A nanobody against an Acidobacteriota polymer-forming cytoskeletal protein

The binder covers a surface made mostly of β-strands, where glycines and small side chains lie among charged ones. The target is a polymer-forming cytoskeletal protein from an Acidobacteriota bacterium, possibly a single domain of it.

Target: MDSNSRAEAPSRLPAGLVVTGEITSDHDLTIDGTFDGQITVPEQHVSISASAKVNAKIIARAVTIAGKVEGSVAAAERVTLASSATVRAHIQTPSIALIEGAQFTGTVDPSRNEAAVHVAKYRQKQA

Starting nanobody: QVQLQESGGGLVQPGGSLRLSCAASGTTVSGKSMGWYRQAPGKERELVASIYSLGSTNYAESVEGRFTISRDNVKNTLYLQMNSLKPEDTAMYYCRDSWTDSWGQGTQVTVSS

The two are predicted to dock like this:
């Protein structure tokens, strides 16, 4: 018996919601609304839409930013700042792309290993 | 009518300590992200430390292990404890409330022999 429902759709925080707290997920995450706190999705992609305002510590596999972000971003693979992005953050990532028009203030540490080390420590601790 | 007022800066020798305070009015320091930034002459403001809505923290690599962000909900005050100060910590330090898009006027920290 095959239970073949759903699953690949990203989890979404819609526009108009204001949430504080911590997010973990085994799905990709799209944020259209306002979030304050911590996002820890080390194997997933986080998309921050042009409508979004995120004040958070973000740990992810990859992050695409089109909205406002303040805080810190650690991405094991890549961070992309789209043309509409306004970002004030410390970013740790082996790869960053800033699309023309993106506004960035902060620092970039290209060390991919720091995000991977956080994931490895987390998994060892959870074992 | 949000006001953030920093204090506690000053001149200190390398290896010394200072505790910065940011007294808030018209807003609260609890239950949301607050932060400390600094700006040295000729440089852009950079994030030093953040405390998020549920109390988790983040620090710039250059200050981790030496600086501690905290807050006192009763006094409605954000703090930055700065230990083992170095000359490169010399800067104007600013309190930040990103929810209200507010900055304080800053307090100068100078680390010099």
């Amino acid at each position: 018996m095959d239970s073949n429902s759903r699953a690949e759709a990203p989890s979404r925080l819609p526009a108009g919601l204001v949430v504080t707290g911590e997010i973990t997920s085994d799905h990709d995450l799209t944020i259209d609304g306002t979030f304050d706190g911590q996002i820890t999705v080390p194997e997933q992609h986080v998309s921050i839409s042009a409508s979004a305002k995120v004040n958070a510590k973000i740990i992810a596999r990859a992050v695409t930013i089109a909205g406002k972000v303040e805080g810190s971003v650690a991405a094991a693979e890549r961070v992309t700042l789209a043309s509409s992005a306004t970002v004030r953050a410390h970013i740790q990532t082996p790869s960053i792309a800033l699309i023309e028009g993106a506004q960035f203030t902060g620092t970039v540490d290209p060390s991919r290993n720091e995000a991977a080390v956080h994931v490895a420590k987390y998994r060892q601790k959870q074992a | 009518q949000v006001q953030l007022q920093e204090s506690g800066g000053g001149l200190v020798q390398p290896g010394g300590s200072l505790r910065l305070s940011c007294a808030a009015s018209g807003t609260t320091v609890s239950g949301k992200s607050m932060g400390w930034y600094r700006q040295a002459p000729g440089k852009e403001r950079e994030l030093v430390a953040s405390i998020y809505s549920l109390g988790s923290t983040n620090y710039a690599e250059s200050v981790e292990g030496r600086f501690t962000i905290s807050r006192d909900n009763v006094k409605n005050t954000l703090y930055l404890q700065m230990n083992s100060l170095k000359p490169e910590d010399t800067a104007m330090y600013y309190c930040r409330d990103s929810w209200t898009d507010s900055w304080g006027q800053g307090t100068q920290v100078t680390v010099s022999s």

All structures and outcomes here come from computation, not experiment. Residues are numbered sequentially along each chain, without an antibody numbering scheme. Each variant is made from and compared with the reference, the best design so far.

1. S53Q changes a CDR2 serine that rests against the target's Thr20 and Asp36 and hydrogen bonds to both the side chain and backbone of Asp36. Introducing it lowers predicted affinity sharply. No reliable complex emerges, probably because glutamine is too long for this close-fitting polar site.

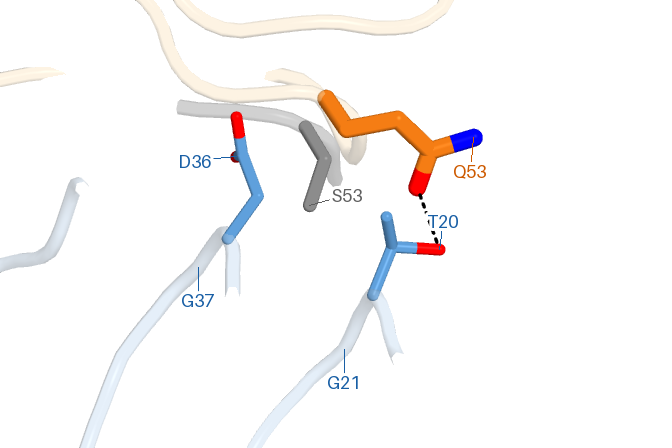
S53Q near the target's Thr20, Gly21, Asp36 and Gly37, with the old side chain gray, the new one orange and target residues blue. Only one of the repeated predictions is pictured each time, with dashes for its possible hydrogen bonds; the discussion ignores those that don't recur across predictions.

2. Y52F removes the hydroxyl from a CDR2 ring lying on the target's Gly37, Asn55, Ala56 and Lys57. Predicted binding improves, and this variant becomes the reference. Phenylalanine keeps those contacts and adds Gly71, while the binder's Asn58 and Arg96 settle against the target's Ser72 and Glu70, respectively. The hydroxyl had no evident partner, so the patch may prefer a nonpolar ring.

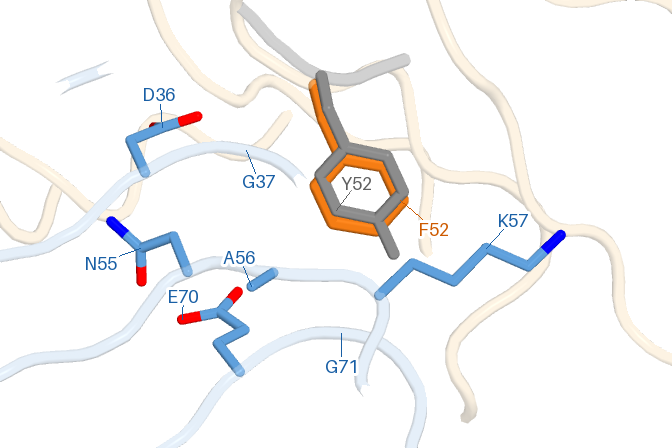
Y52F with the target's Gly37, Asn55, Ala56, Lys57 and Gly71.

3. S33F replaces a CDR1 serine that hydrogen bonds to the target's Asp36 and the backbone of Asn55. With this mutation, modelled binding holds about steady, and the reference stays. Phenylalanine keeps the backbone bond to Asp36 and lies against Asn55 and Glu70, although the binder's Trp99 loses a backbone bond to the target's Lys53. New packing may offset the lost hydrogen bonds.

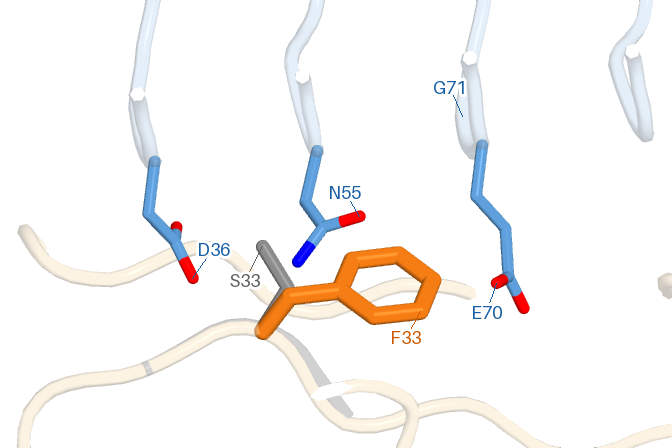
S33F with the target's Asp36, Asn55, Glu70 and Gly71.

4. N58A shortens a CDR2 residue that leans on the target's Ser72. The computed outcome is an improvement, and the mutation is carried forward. Alanine only grazes Ser72, so the contacts do not explain the gain. Perhaps it avoids burying an amide that has no partner.

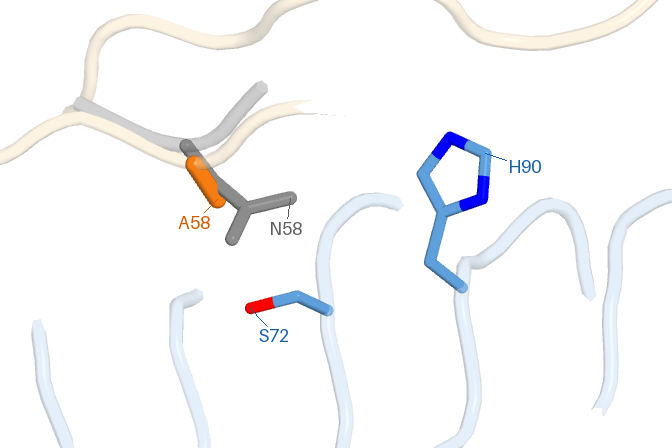
N58A with the target's Ser72 and His90.

5. S98D alters a CDR3 serine that hydrogen bonds to the target's Glu70 and, through its backbone, to Lys53. Introducing it greatly lowers predicted affinity. The binder finds no convincing placement, plausibly because a hydrogen-bond donor has become a negative charge beside Glu70.

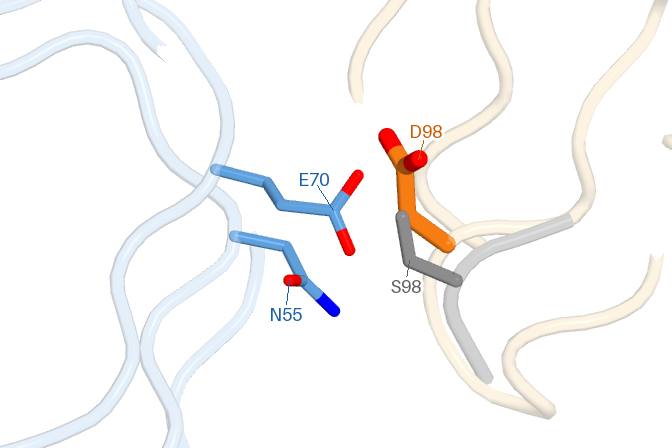
S98D laid onto the reference's pose, with the target's Asn55 and Glu70.

6. L54F enlarges a CDR2 leucine that sits on the target's Gly21. Predicted binding worsens greatly. The complex cannot be modelled with confidence. A glycine lets a partner approach the backbone closely, and the larger ring may not fit at that distance.

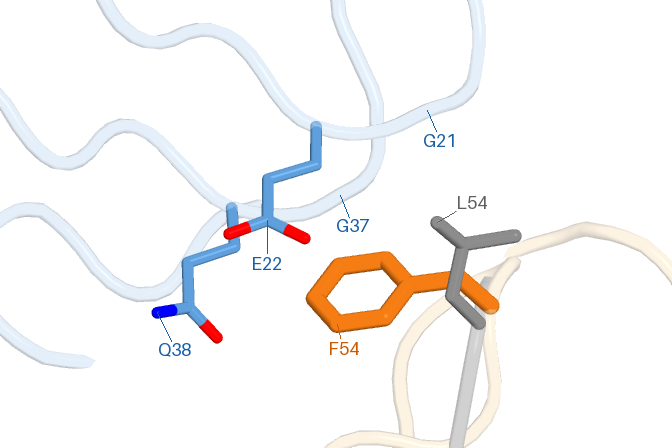
L54F with the target's Gly21, Glu22, Gly37 and Gln38.

7. K32L replaces a CDR1 lysine that only brushes the target's Asp36. With it, modelled binding weakens severely. Leucine makes no lasting contact, and the binder's Ser33 loses its bond to the target's Asn55 backbone. The binder's Trp99 also trades the target's Thr20 for Thr34. Lysine may help position its neighbours or offer a favourable charge near Asp36.

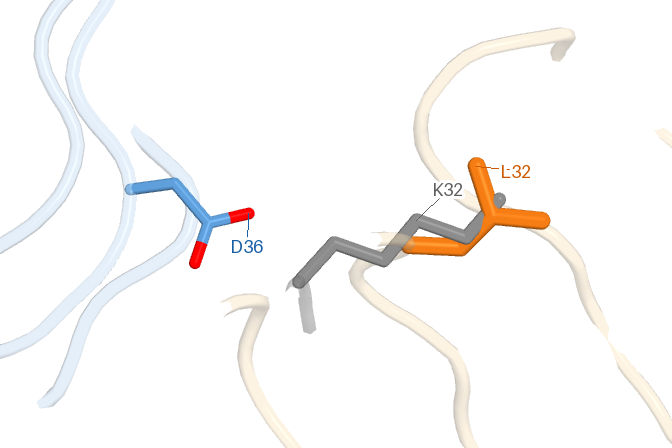
K32L with the target's Asp36.

8. S56D changes a CDR2 serine that hydrogen bonds to the target's Gln38. The computed outcome is a loss. Aspartate hardly reaches Gln38 and the bond disappears, suggesting that the site needs a donor or disfavours a negative charge.

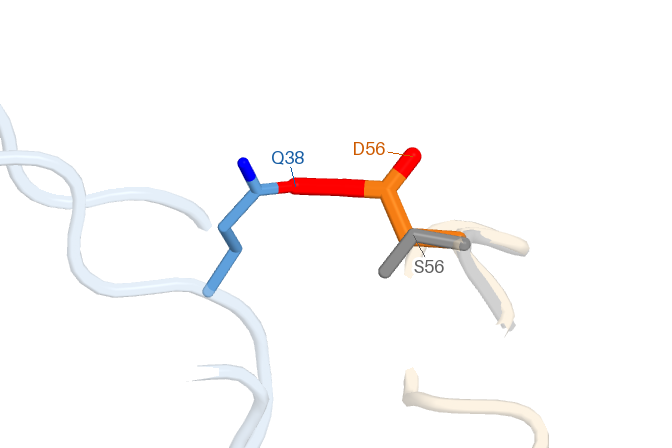
S56D with the target's Gln38.

9. A58G removes the binder methyl group that grazes the target's Ser72. Introducing it lowers predicted affinity. Glycine touches Ser72 just as faintly, so contacts offer no explanation. Since alanine outperforms both asparagine and glycine, it may combine small size with a steadier backbone.

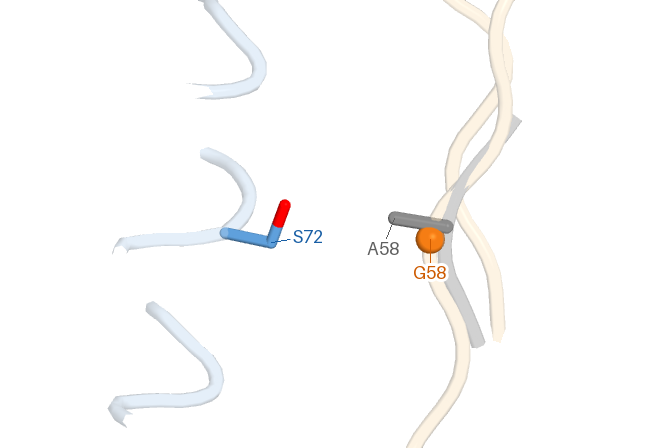
A58G with the target's Ser72.

10. S33G removes the binder hydroxyl that bonds to the target's Asp36 and Asn55. Predicted binding worsens. Glycine bonds to both through its backbone, and the binder's Ala60 gains a backbone bond to the target's His90. Unlike phenylalanine, however, glycine supplies no packing in return for the hydroxyl, which may account for the loss.

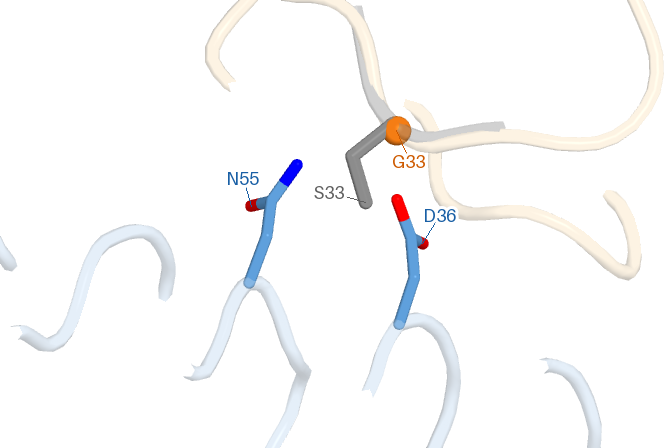
S33G with the target's Asp36 and Asn55.

11. F52R replaces the binder ring spread across the target's Gly37, Asn55, Ala56, Lys57 and Gly71. With it, modelled binding weakens drastically. No dependable docking is found. Arginine probably fits this patch less well than a ring, and it brings positive charge toward Lys57.

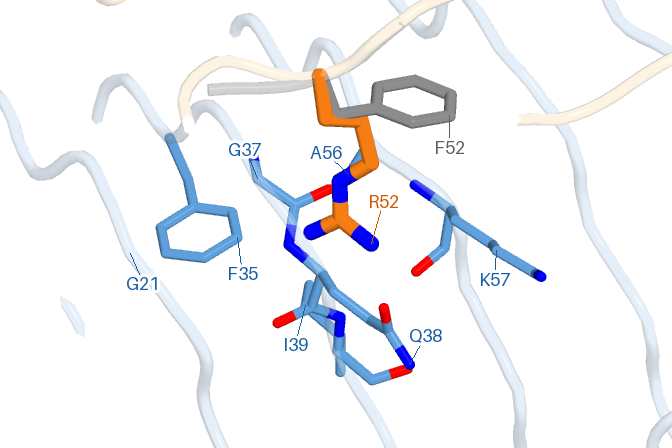
F52R laid onto the reference's pose, with target residues including Gly37, Gln38, Ala56 and Lys57.

12. W99Y changes the CDR3 tryptophan that covers the target's Val18, Thr20 and Asp36 and hydrogen bonds to Asp36. The computed outcome is a large loss. Tyrosine retains only the Val18 contact. It apparently cannot match the indole's breadth or the placement of its NH donor.

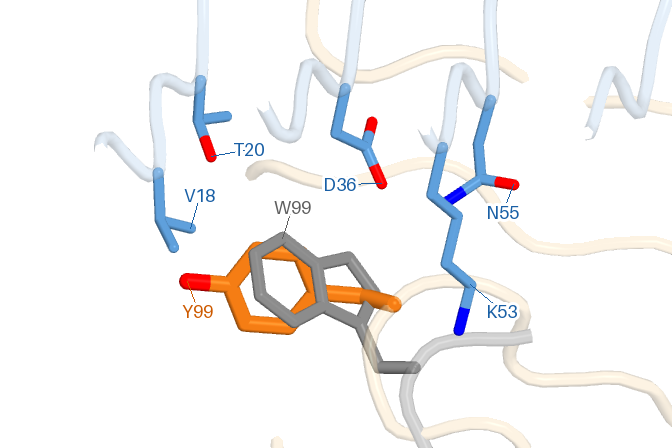
W99Y with the target's Val18, Thr20, Asp36, Lys53 and Asn55.

13. W99L puts an aliphatic side chain in place of that same tryptophan over the target's Val18, Thr20 and Asp36. Introducing it lowers predicted affinity steeply. Leucine leaves those partners and merely skims the target's Thr34, Lys53 and Asn55. Taken with tyrosine, this suggests that neither hydrophobicity nor aromaticity alone is enough.

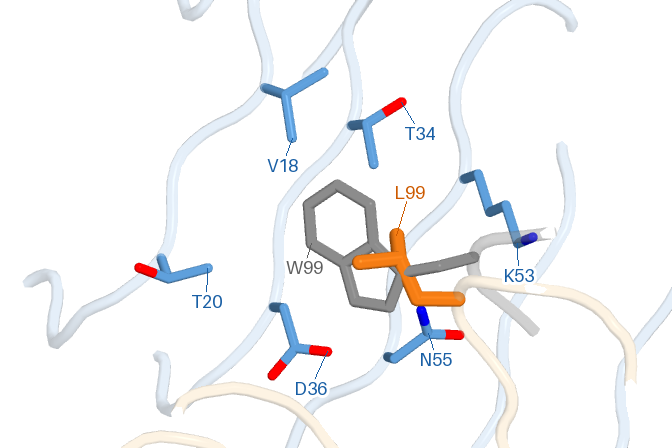
W99L with the target's Val18, Thr20, Thr34, Asp36, Lys53 and Asn55.

14. S33R puts a long, positive side chain where the binder's serine bonds to the target's Asp36 and Asn55. Predicted binding worsens greatly. No credible complex forms, despite the acidic residues nearby. Because phenylalanine is tolerated, bulk alone is an unlikely cause. Arginine may be unable to satisfy its charge in the space available.

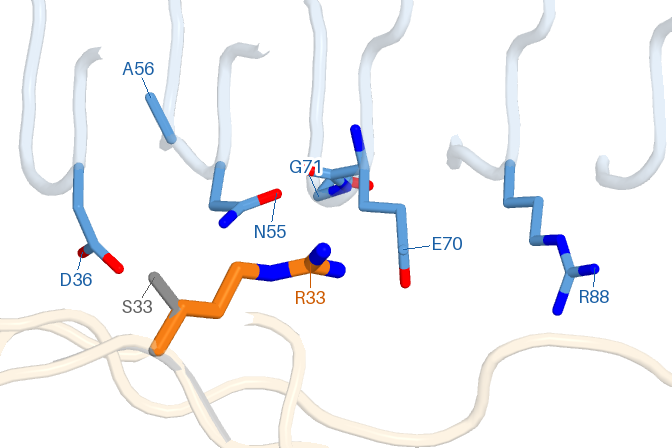
S33R laid onto the reference's pose, with the target's Asp36, Asn55, Glu70 and Arg88.

15. F52V puts a small, branched side chain in place of the binder ring on the target's Gly37, Asn55, Ala56, Lys57 and Gly71. With it, modelled binding weakens sharply. The binder's placement becomes uncertain. Valine is nonpolar but probably too short to span the patch, consistent with a preference for a flat ring.

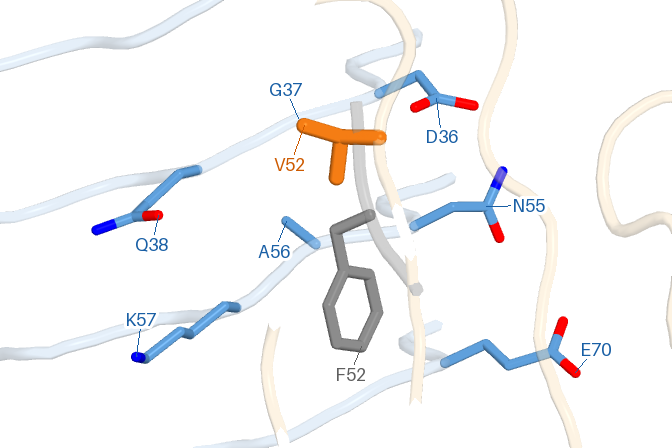
F52V with the target's Gly37, Asn55, Ala56 and Lys57.

16. L54P replaces the binder leucine on the target's Gly21. The computed outcome is essentially no change, and leucine is retained. Proline rests against the target's Glu22 and Gly37 instead. The position seems to accept a compact aliphatic residue where it rejects phenylalanine.

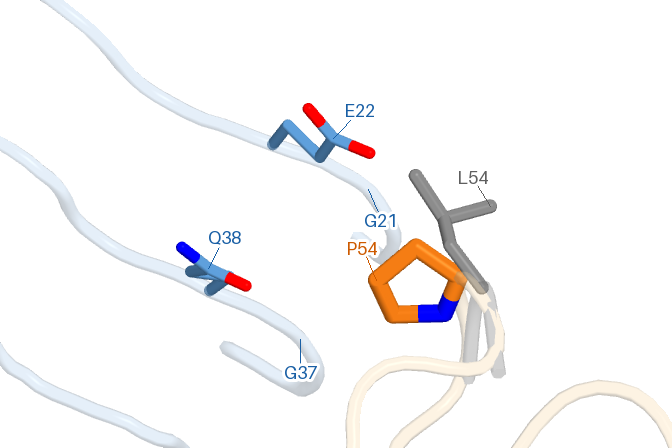
L54P with the target's Gly21, Glu22, Gly37 and Gln38.

17. S56N lengthens the binder residue that hydrogen bonds to the target's Gln38. Introducing it raises predicted affinity, and this variant becomes the reference. Asparagine keeps the Gln38 bond and adds one to the target's Gly37 backbone, although the binder's Trp99 loses contact with the target's Thr20. Aspartate has a similar shape but fares worse, so the neutral amide and its donor likely matter.

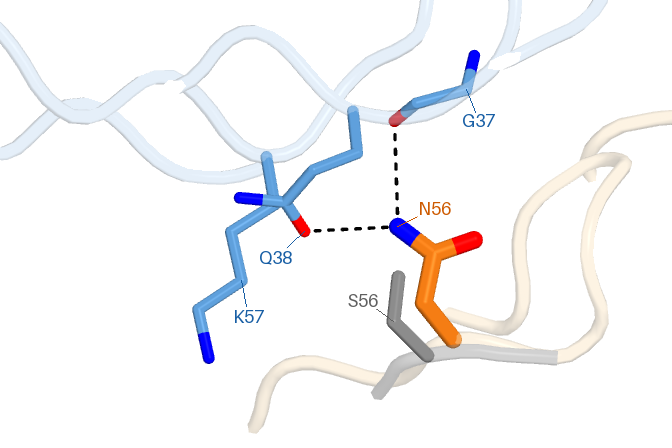
S56N with the target's Gly37, Gln38 and Lys57.

The best design carries Y52F, N58A and S56N, all in CDR2. It is predicted to bind far better than the starting nanobody, and its interface is modelled with confidence.

Final nanobody: QVQLQESGGGLVQPGGSLRLSCAASGTTVSGKSMGWYRQAPGKERELVASIFSLGNTAYAESVEGRFTISRDNVKNTLYLQMNSLKPEDTAMYYCRDSWTDSWGQGTQVTVSS

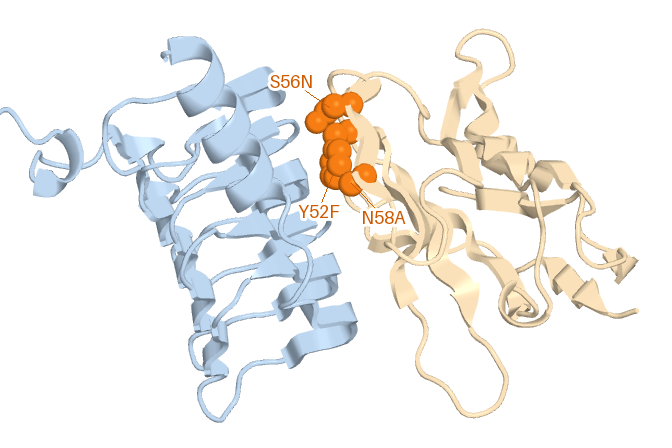
The final complex, with the target pale blue, the binder pale orange and the side chains that differ from the start as orange spheres.

The predictions favour a binder organized around the target's Asp36, which hydrogen bonds to the binder's Ser33, Ser53 and Trp99. They favour a small polar side chain at binder position 53 and tryptophan at 99, where it also covers the target's Val18. Position 33 accepts serine or phenylalanine. Alongside, the target patch formed by Gly37, Asn55, Ala56, Lys57 and Gly71 is best served by phenylalanine at binder position 52.

Around this core, the predictions favour a neutral amide at binder position 56 for the target's Gly37 and Gln38, leucine or proline at 54, alanine at 58, lysine at 32 and serine at 98. The binder's Tyr37 and Arg96 engage the target's Glu70, and its Leu47 and Ala60 meet the target's His90, though these positions are untested.

The substitutions to avoid, by these predictions, are aspartate at binder positions 56 and 98, arginine at 33 and 52, glycine at 33 and 58, and leucine at 32. Added bulk at 53 or 54 is also disfavoured, as is replacing the ring at 52 or 99 with a much smaller side chain, or even with tyrosine at 99.